# Fitting an antibody Fv to an ArsR-type helix-turn-helix protein

The most distinctive residue at this site is an arginine on one of the target's strands, a positive charge with acidic neighbours. The target is an HTH arsR-type domain-containing protein from the Parcubacteria group, and the binder is an antibody Fv. Every structure and binding outcome here comes from computational prediction rather than measurement.

Target: MLTKKQAEIIKNDVSKGSVQLAVMLNALSDTGRLKIFRLLTKYEDLCVTDLANVLEVSVPAASQGLRIMELSGLVKKERRGQMICYVVARDMPLVRALQRIVTGVHVTAKDSR

Starting Fv: VH: QVQLVQSGAEVKKPGSSVKVSCKASGYTFSDYRIHWVRQAPGQGLEWMGWILPGLGLTQYNEKFKGRVTITADKSTSTAYMELSSLRSEDTAVYYCARHKGGLDYWGQGTTVTVSS VL: DIQMTQSPSSLSASVGDRVTITCKASQNVNERLAWYQQKPGKAPKSLISSASILQSGVPSRFSGSGSGTDFTLTISSLQPEDFATYFCQQRWSYPYTFGQGTKVEIK

Co-folded model of the target and the binder:
């Protein structure tokens, strides 16, 4: 059985970054948003209209997904004149870790998963 | 080893079209943009556009509006640039270049001469 | 269109000299600025991306700095193989544009 002191030490350790990570994971829990994040990780410098075109969704739908990811800290908005583009927030170690996960996972045609 | 090999030099008459090829090897062709950049004799560099082969996305310099078409054939790992309605001022060396962080590998260039 | 203006247009220098080339954008391009080297009859070679990131295989005597509108390429000790024309390029907004070039010649 843990002592009160041991439990407090473990509680503090588990709490570090858990809220931010949970918010980021929740932002990626949607197939469309996960695809957006994978595209922005793999292909540099895509804008909202590019993403909408590739994913075959409306511009408002792509924008909504990107806003959710921006609020989570996964991506940053860049306004370039009349274009709105997004970049991955690579300055954050958690974001770089998530990039490695989404680029390192492949499902082959034979796996049907 | 990344390599971009372009088609040979061409001599064209005004009003005709030219299609330059750029065959890529040594990397996953579909993952990276190919840019097209030209350089007129004694002049600087001029960006024409890019293609992202894996997504079929293109972007063009509006200067060439309606005259340039950039395509890619993933089965042969080859990008193409077609310039129509040629004018004498289109005489230039045409380069393809891969975009990974920057334009890190370039083709050898294709000289297109437009003369009557 | 974003205009990229290089200074100087040409310069003469000796081996061992410190050479500085500037590039000014007509509007903010953040750090989306690249530097290229071109020798006569050859395709350009990438030197610097994202204003300051040295490309693989490029000697450490090359460095880039700047952000926004004002950028600098520095060659700390000029070597014989560095005599060439240097171009900057912005990739912030379409159309992507190059500077007019800076020719570095042997004195």
């Amino acid at each position: 059985m843990l002592t009160k002191k041991q439990a407090e030490i473990i509680k503090n350790d588990v709490s570090k970054g858990s809220v931010q990570l949970a918010v980021m994971l929740n932002a990626l829990s949607d197939t469309g948003r996960l695809k957006i994040f994978r595209l922005l990780t793999k292909y540099e410098d895509l804008c909202v209209t590019d993403l909408a075109n590739v994913l075959e969704v409306s511009v408002p739908a792509a924008s909504q997904g990107l806003r959710i990811m921006e609020l989570s800290g996964l991506v940053k908005k860049e306004r370039r004149g009349q274009m709105i583009c997004y970049v991955v927030a690579r300055d954050m170690p958690l974001v770089r870790a998530l990039q490695r996960i989404v680029t390192g996972v492949h499902v082959t045609a034979k796996d049907s998963r | 080893q990344v390599q971009l090999v372009q088609s040979g030099a061409e001599v064209k008459k005004p009003g005709s079209s030219v299609k330059v090829s750029c065959k890529a090897s040594g990397y996953t062709f579909s993952d990276y943009r190919i840019h097209w950049v030209r350089q007129a004799p004694g002049q600087g560099l001029e960006w024409m556009g890019w293609i992202l082969p894996g997504l079929g996305l293109t972007q063009y310099n509006e200067k060439f509006k309606g005259r340039v078409t950039i395509t890619a054939d993933k089965s042969t790992s080859t990008a193409y640039m077609e310039l129509s309605s040629l004018r004498s001022e289109d005489t230039a060396v045409y380069y393809c270049a891969r975009h990974k962080g920057g334009l890190d590998y370039w083709g050898q260039g294709t000289t297109v001469t437009v003369s009557s | 269109d974003i205009q990229m203006t290089q200074s100087p247009s040409s310069l003469s220098a000796s081996v061992g000299d410190r050479v500085t080339i500037t590039c000014k954008a007509s509007q903010n391009v953040n750090e989306r600025l690249a530097w290229y080297q071109q020798k006569p009859g050859k395709a350009p070679k990438s030197l610097i991306s994202s204003a300051s990131i040295l490309q693989s295989g490029v000697p450490s005597r090359f460095s880039g700095s700047g952000s926004g509108t004002d950028f600098t390429l520095t060659i700390s000790s000029l070597q014989p193989e560095d005599f060439a024309t240097y171009f900057c390029q912005q990739r912030w907004s379409y159309p992507y544009t190059f500077g007019q070039g800076t020719k570095v010649e042997i004195k």

Numbering runs sequentially along each chain. Binder residues carry VH or VL, and unprefixed residues are the target's. That arginine is R80, which VL meets along with E78 and M83. VH covers a helical patch around L39 and V54, and both chains reach the acidic E44–D45 loop. Each mutant is compared with the baseline, the best design so far, which begins as the starting Fv.

## CDR-H1, CDR-H2 and CDR-L3

With VH D31→E and VL W92→K in place, predicted binding is far weaker than for the baseline. VH D31 forms a salt bridge with K42, while VL W92 rests against E78 and R80 and hydrogen bonds to R80 through its backbone. The mutant has no reliable modelled pose. Glutamate lengthens the acidic side chain and lysine puts positive charge beside R80, so either could be responsible.

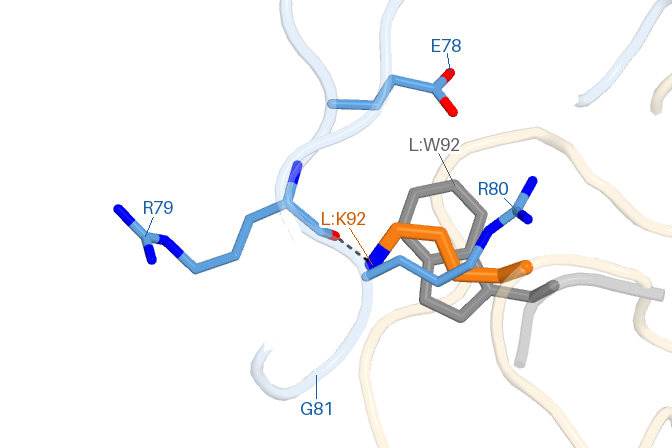
VL W92→K beside E78, R79, R80 and G81, with the old side chain gray, the new one orange and target residues blue. Dashes in these pictures mark polar contacts in a single prediction; the text goes by what most predictions agree on, which may be fewer bonds.

VH R33→F sharply weakens predicted affinity. The arginine hydrogen bonds to the backbone of E44, and the mutant cannot be placed with confidence. Phenylalanine offers neither a side-chain donor nor a positive charge, which probably suits this acidic loop poorly.

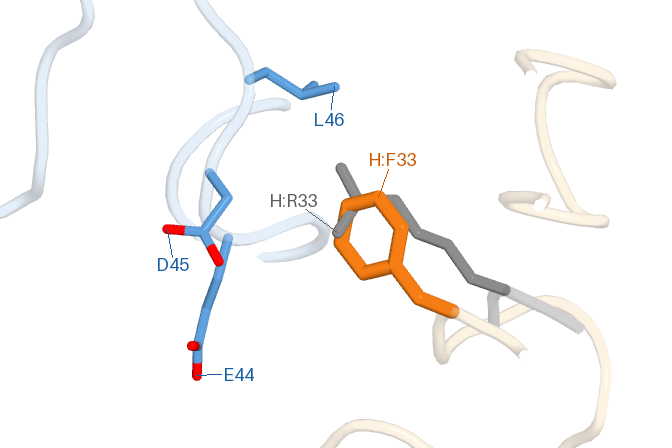
VH R33→F near E44, D45 and L46.

The pair VH S30→R and VH L57→I is a large predicted setback. VH S30 only grazes Y43, whereas VH L57 lies against D50 and V54. The mutant's placement is uncertain, and the effect of a bulky charge at the edge cannot be separated from that of a reshaped hydrophobic side chain.

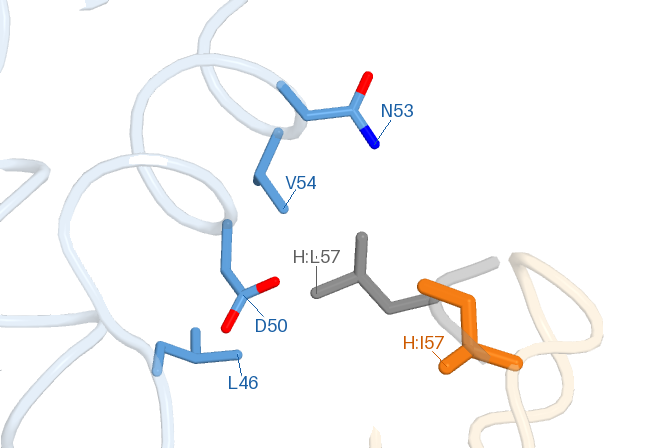
VH L57→I with L46, D50, N53 and V54.

When you put VL Y94→L into the binder, computed affinity falls steeply. The tyrosine sits against M83, and no dependable pose emerges with leucine. Methionine often pairs well with aromatic rings, so a smaller aliphatic group may be a poor substitute.

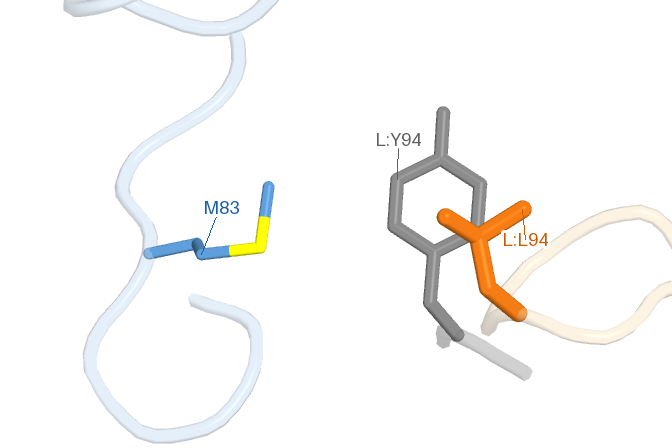
VL Y94→L next to M83.

With VL W92→L alone, binding is expected to be much weaker, and the complex is again unresolved. Leucine keeps the backbone that bonds to R80 but loses the flat ring lying against E78 and R80. That suggests hydrophobicity alone is not enough here.

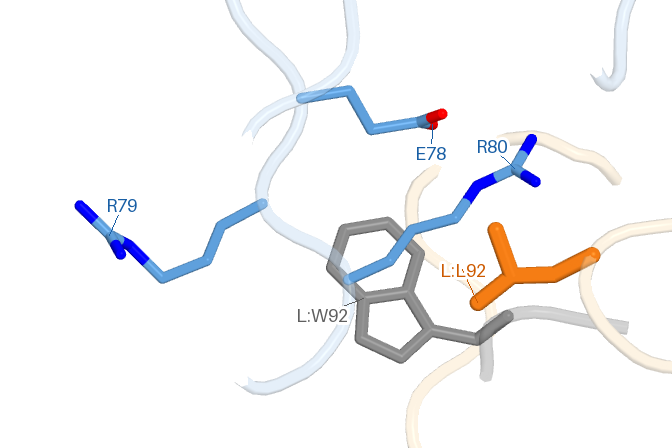
VL W92→L beside E78, R79 and R80.

## CDR-L1 and the VH contacts

Combining VH D31→S with VL R32→M greatly weakens modelled affinity. VL R32 forms salt bridges with D45 and E78 and lies against R80 despite their like charges. The pair removes the charges behind those bridges and the one to K42, and no trustworthy pose remains. Lost charge pairing is a plausible cause, though each mutation's share is unknown.

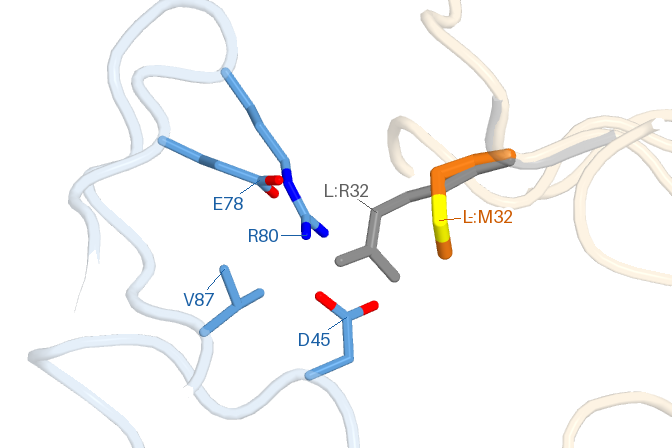
VL R32→M, overlaid on the baseline pose, with D45, E78, R80 and V87.

VL N30→R comes out as a major predicted setback. The asparagine makes only marginal contact with E78. An arginine could in principle pair with that glutamate, but the mutant has no well-defined docking, and so slight an original contact does not explain the loss.

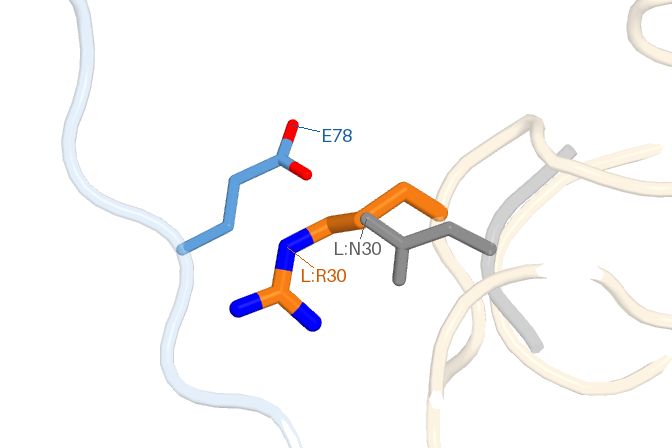
VL N30→R near E78.

Put in VH L52→Q and VH L55→Y together, and predicted affinity drops a long way. Both leucines touch Y43, and VH L55 also reaches L39 and V54. The new contacts cannot be read reliably. Added polarity, added bulk or both may upset this hydrophobic patch.

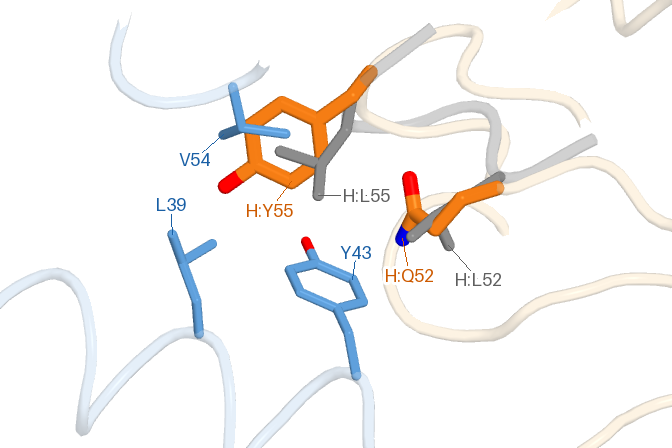
VH L55→Y and VH L52→Q with L39, Y43 and V54.

With VH L57→D, computed binding is far weaker than for the baseline, and the pose is uncertain. Aspartate would take away the hydrophobic contact with V54 and bring negative charge toward D50, both likely penalties.

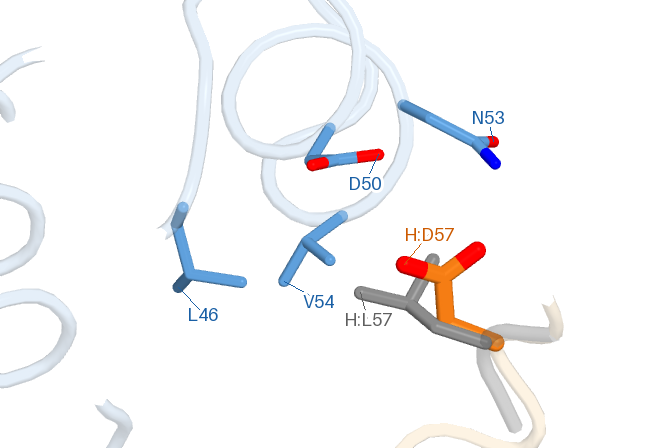
VH L57→D, overlaid on the baseline pose, with L46, D50, N53 and V54.

VH R33→M with VH G101→L severely weakens predicted affinity. Both original residues hydrogen bond to E44, the glycine through its own backbone, and the mutant finds no convincing placement. Methionine, like phenylalanine, lacks a donor and a charge, while leucine may crowd a close backbone approach. The pair does not tell us which matters more.

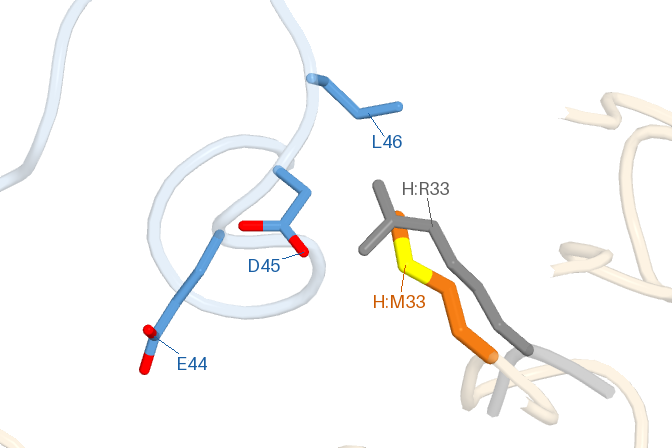
VH R33→M near E44, D45 and L46.

For VL N30→Y, the prediction is a large setback. The light touch on E78 gives way to a complex that cannot be modelled reliably. Arginine and tyrosine are both larger than asparagine, so space may be limited here, although no contact demonstrates it.

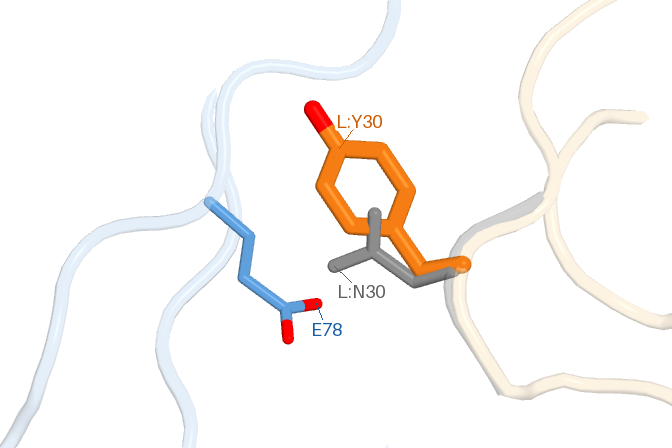
VL N30→Y, overlaid on the baseline pose, near E78.

When you introduce VL R32→E, expected affinity falls. Glutamate might complement R80, but it would face D45 and E78, the arginine's salt-bridge partners. The mutant's pose is unreliable, yet this result and the methionine one both fit a need for positive charge here.

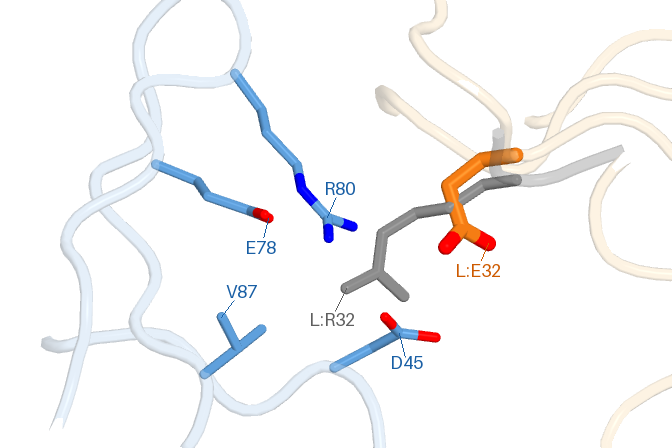
VL R32→E with D45, E78, R80 and V87.

With VL V29→I in place, predicted binding is far stronger, and this mutant becomes the baseline. Neither valine nor isoleucine makes a lasting target contact, but VL W92 now also rests against R79. The extra carbon may help settle CDR-L1 and the adjacent CDR-L3, although the contacts alone do not account for so large a gain.

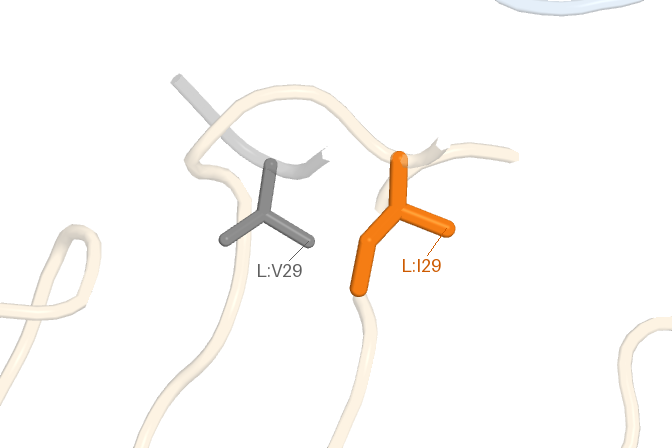
VL V29→I, with no target residue close enough to be drawn.

## The acidic loop and the surfaces on either side

VH H99→Q improves predicted affinity and is carried forward with VL I29. Histidine only brushes E44 and D45, whereas glutamine hydrogen bonds to both. Its flexible amide probably reaches the loop's acceptors more easily than the ring does.

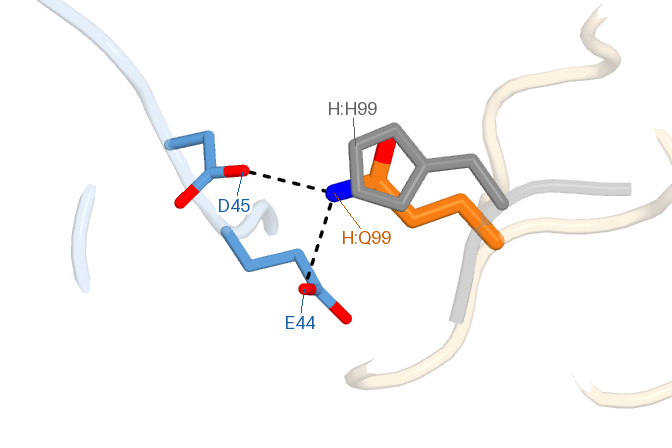
VH H99→Q beside E44 and D45.

Together, VH R33→K and VL W92→H are a predicted improvement, and both join the baseline. Going in, VH R33 bonds to the backbones of E44 and D45 and lies against D45. Lysine keeps the bond to the D45 backbone and gains a salt bridge with its side chain. VL H92 gives up tryptophan's contacts with E78 and R79 but still lies against R80 and keeps its backbone bond to it. Elsewhere, VH L57 gains contact with N53, and VL N30 bonds to the R79 backbone.

Neither mutation can take the credit alone. Still, the pair keeps a positive charge at VH 33 and an aromatic ring at VL 92, which the earlier substitutions at those positions lacked.

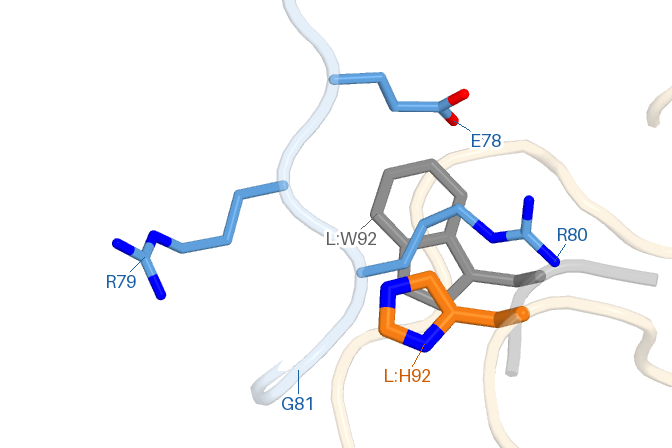
VL W92→H with E78, R79, R80 and G81.

When you add VH L55→Y on its own, computed affinity falls, so the leucine stays. Tyrosine keeps contact with L39 and V54 but loses Y43. VH Q59 gains a hydrogen bond to D50, and VL N30 trades the R79 backbone for E78. The larger ring seems to fit the patch less well, consistent with the earlier double mutant that contained it.

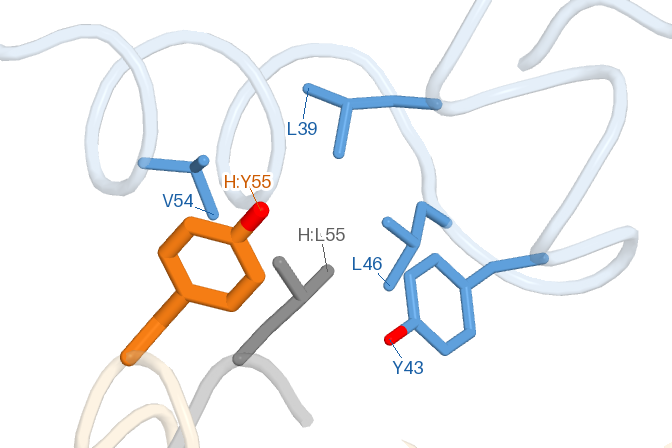
VH L55→Y with L39, Y43, L46 and V54.

## The assembled interface

The best design overall carries VL V29→I, VH H99→Q, VH R33→K and VL W92→H. It is predicted to bind far better than the starting Fv, with a confidently modelled interface.

Final Fv: VH: QVQLVQSGAEVKKPGSSVKVSCKASGYTFSDYKIHWVRQAPGQGLEWMGWILPGLGLTQYNEKFKGRVTITADKSTSTAYMELSSLRSEDTAVYYCARQKGGLDYWGQGTTVTVSS VL: DIQMTQSPSSLSASVGDRVTITCKASQNINERLAWYQQKPGKAPKSLISSASILQSGVPSRFSGSGSGTDFTLTISSLQPEDFATYFCQQRHSYPYTFGQGTKVEIK

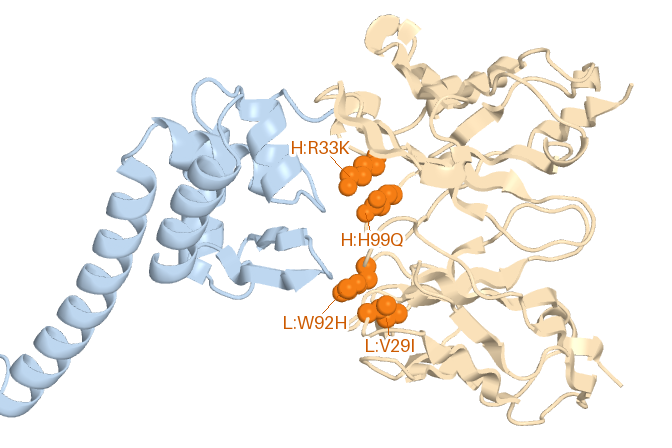
The whole final complex, with the target pale blue, the binder pale orange and side chains that differ from the start as orange spheres.

## What this target wants

At the acidic loop, the predictions favor positive charges and hydrogen-bond donors: VH K33 at D45, VH Q99 at E44 and D45, and VL R32 bridging D45 and E78. VH G101 adds a backbone bond to E44, and the acidic VH D31 pairs with K42, though neither was changed in isolation.

Along the strand, they favor aromatic rings, with VL H92 against R80 and VL Y94 against M83. R80 also bonds to VL Y96 and the backbones of VL R91 and VL H92. The small, polar VL N30 reaches the R79 backbone, and isoleucine is preferred to valine next door at VL 29, even without touching the target.

Over L39, Y43 and V54, the favored design keeps leucines at VH 52, 55 and 57. The predictions argue against tyrosine at VH 55, an acid at VH 57 or VL 32, nonpolar side chains at VH 33, large ones at VL 30, and leucine in place of the rings at VL 92 and VL 94.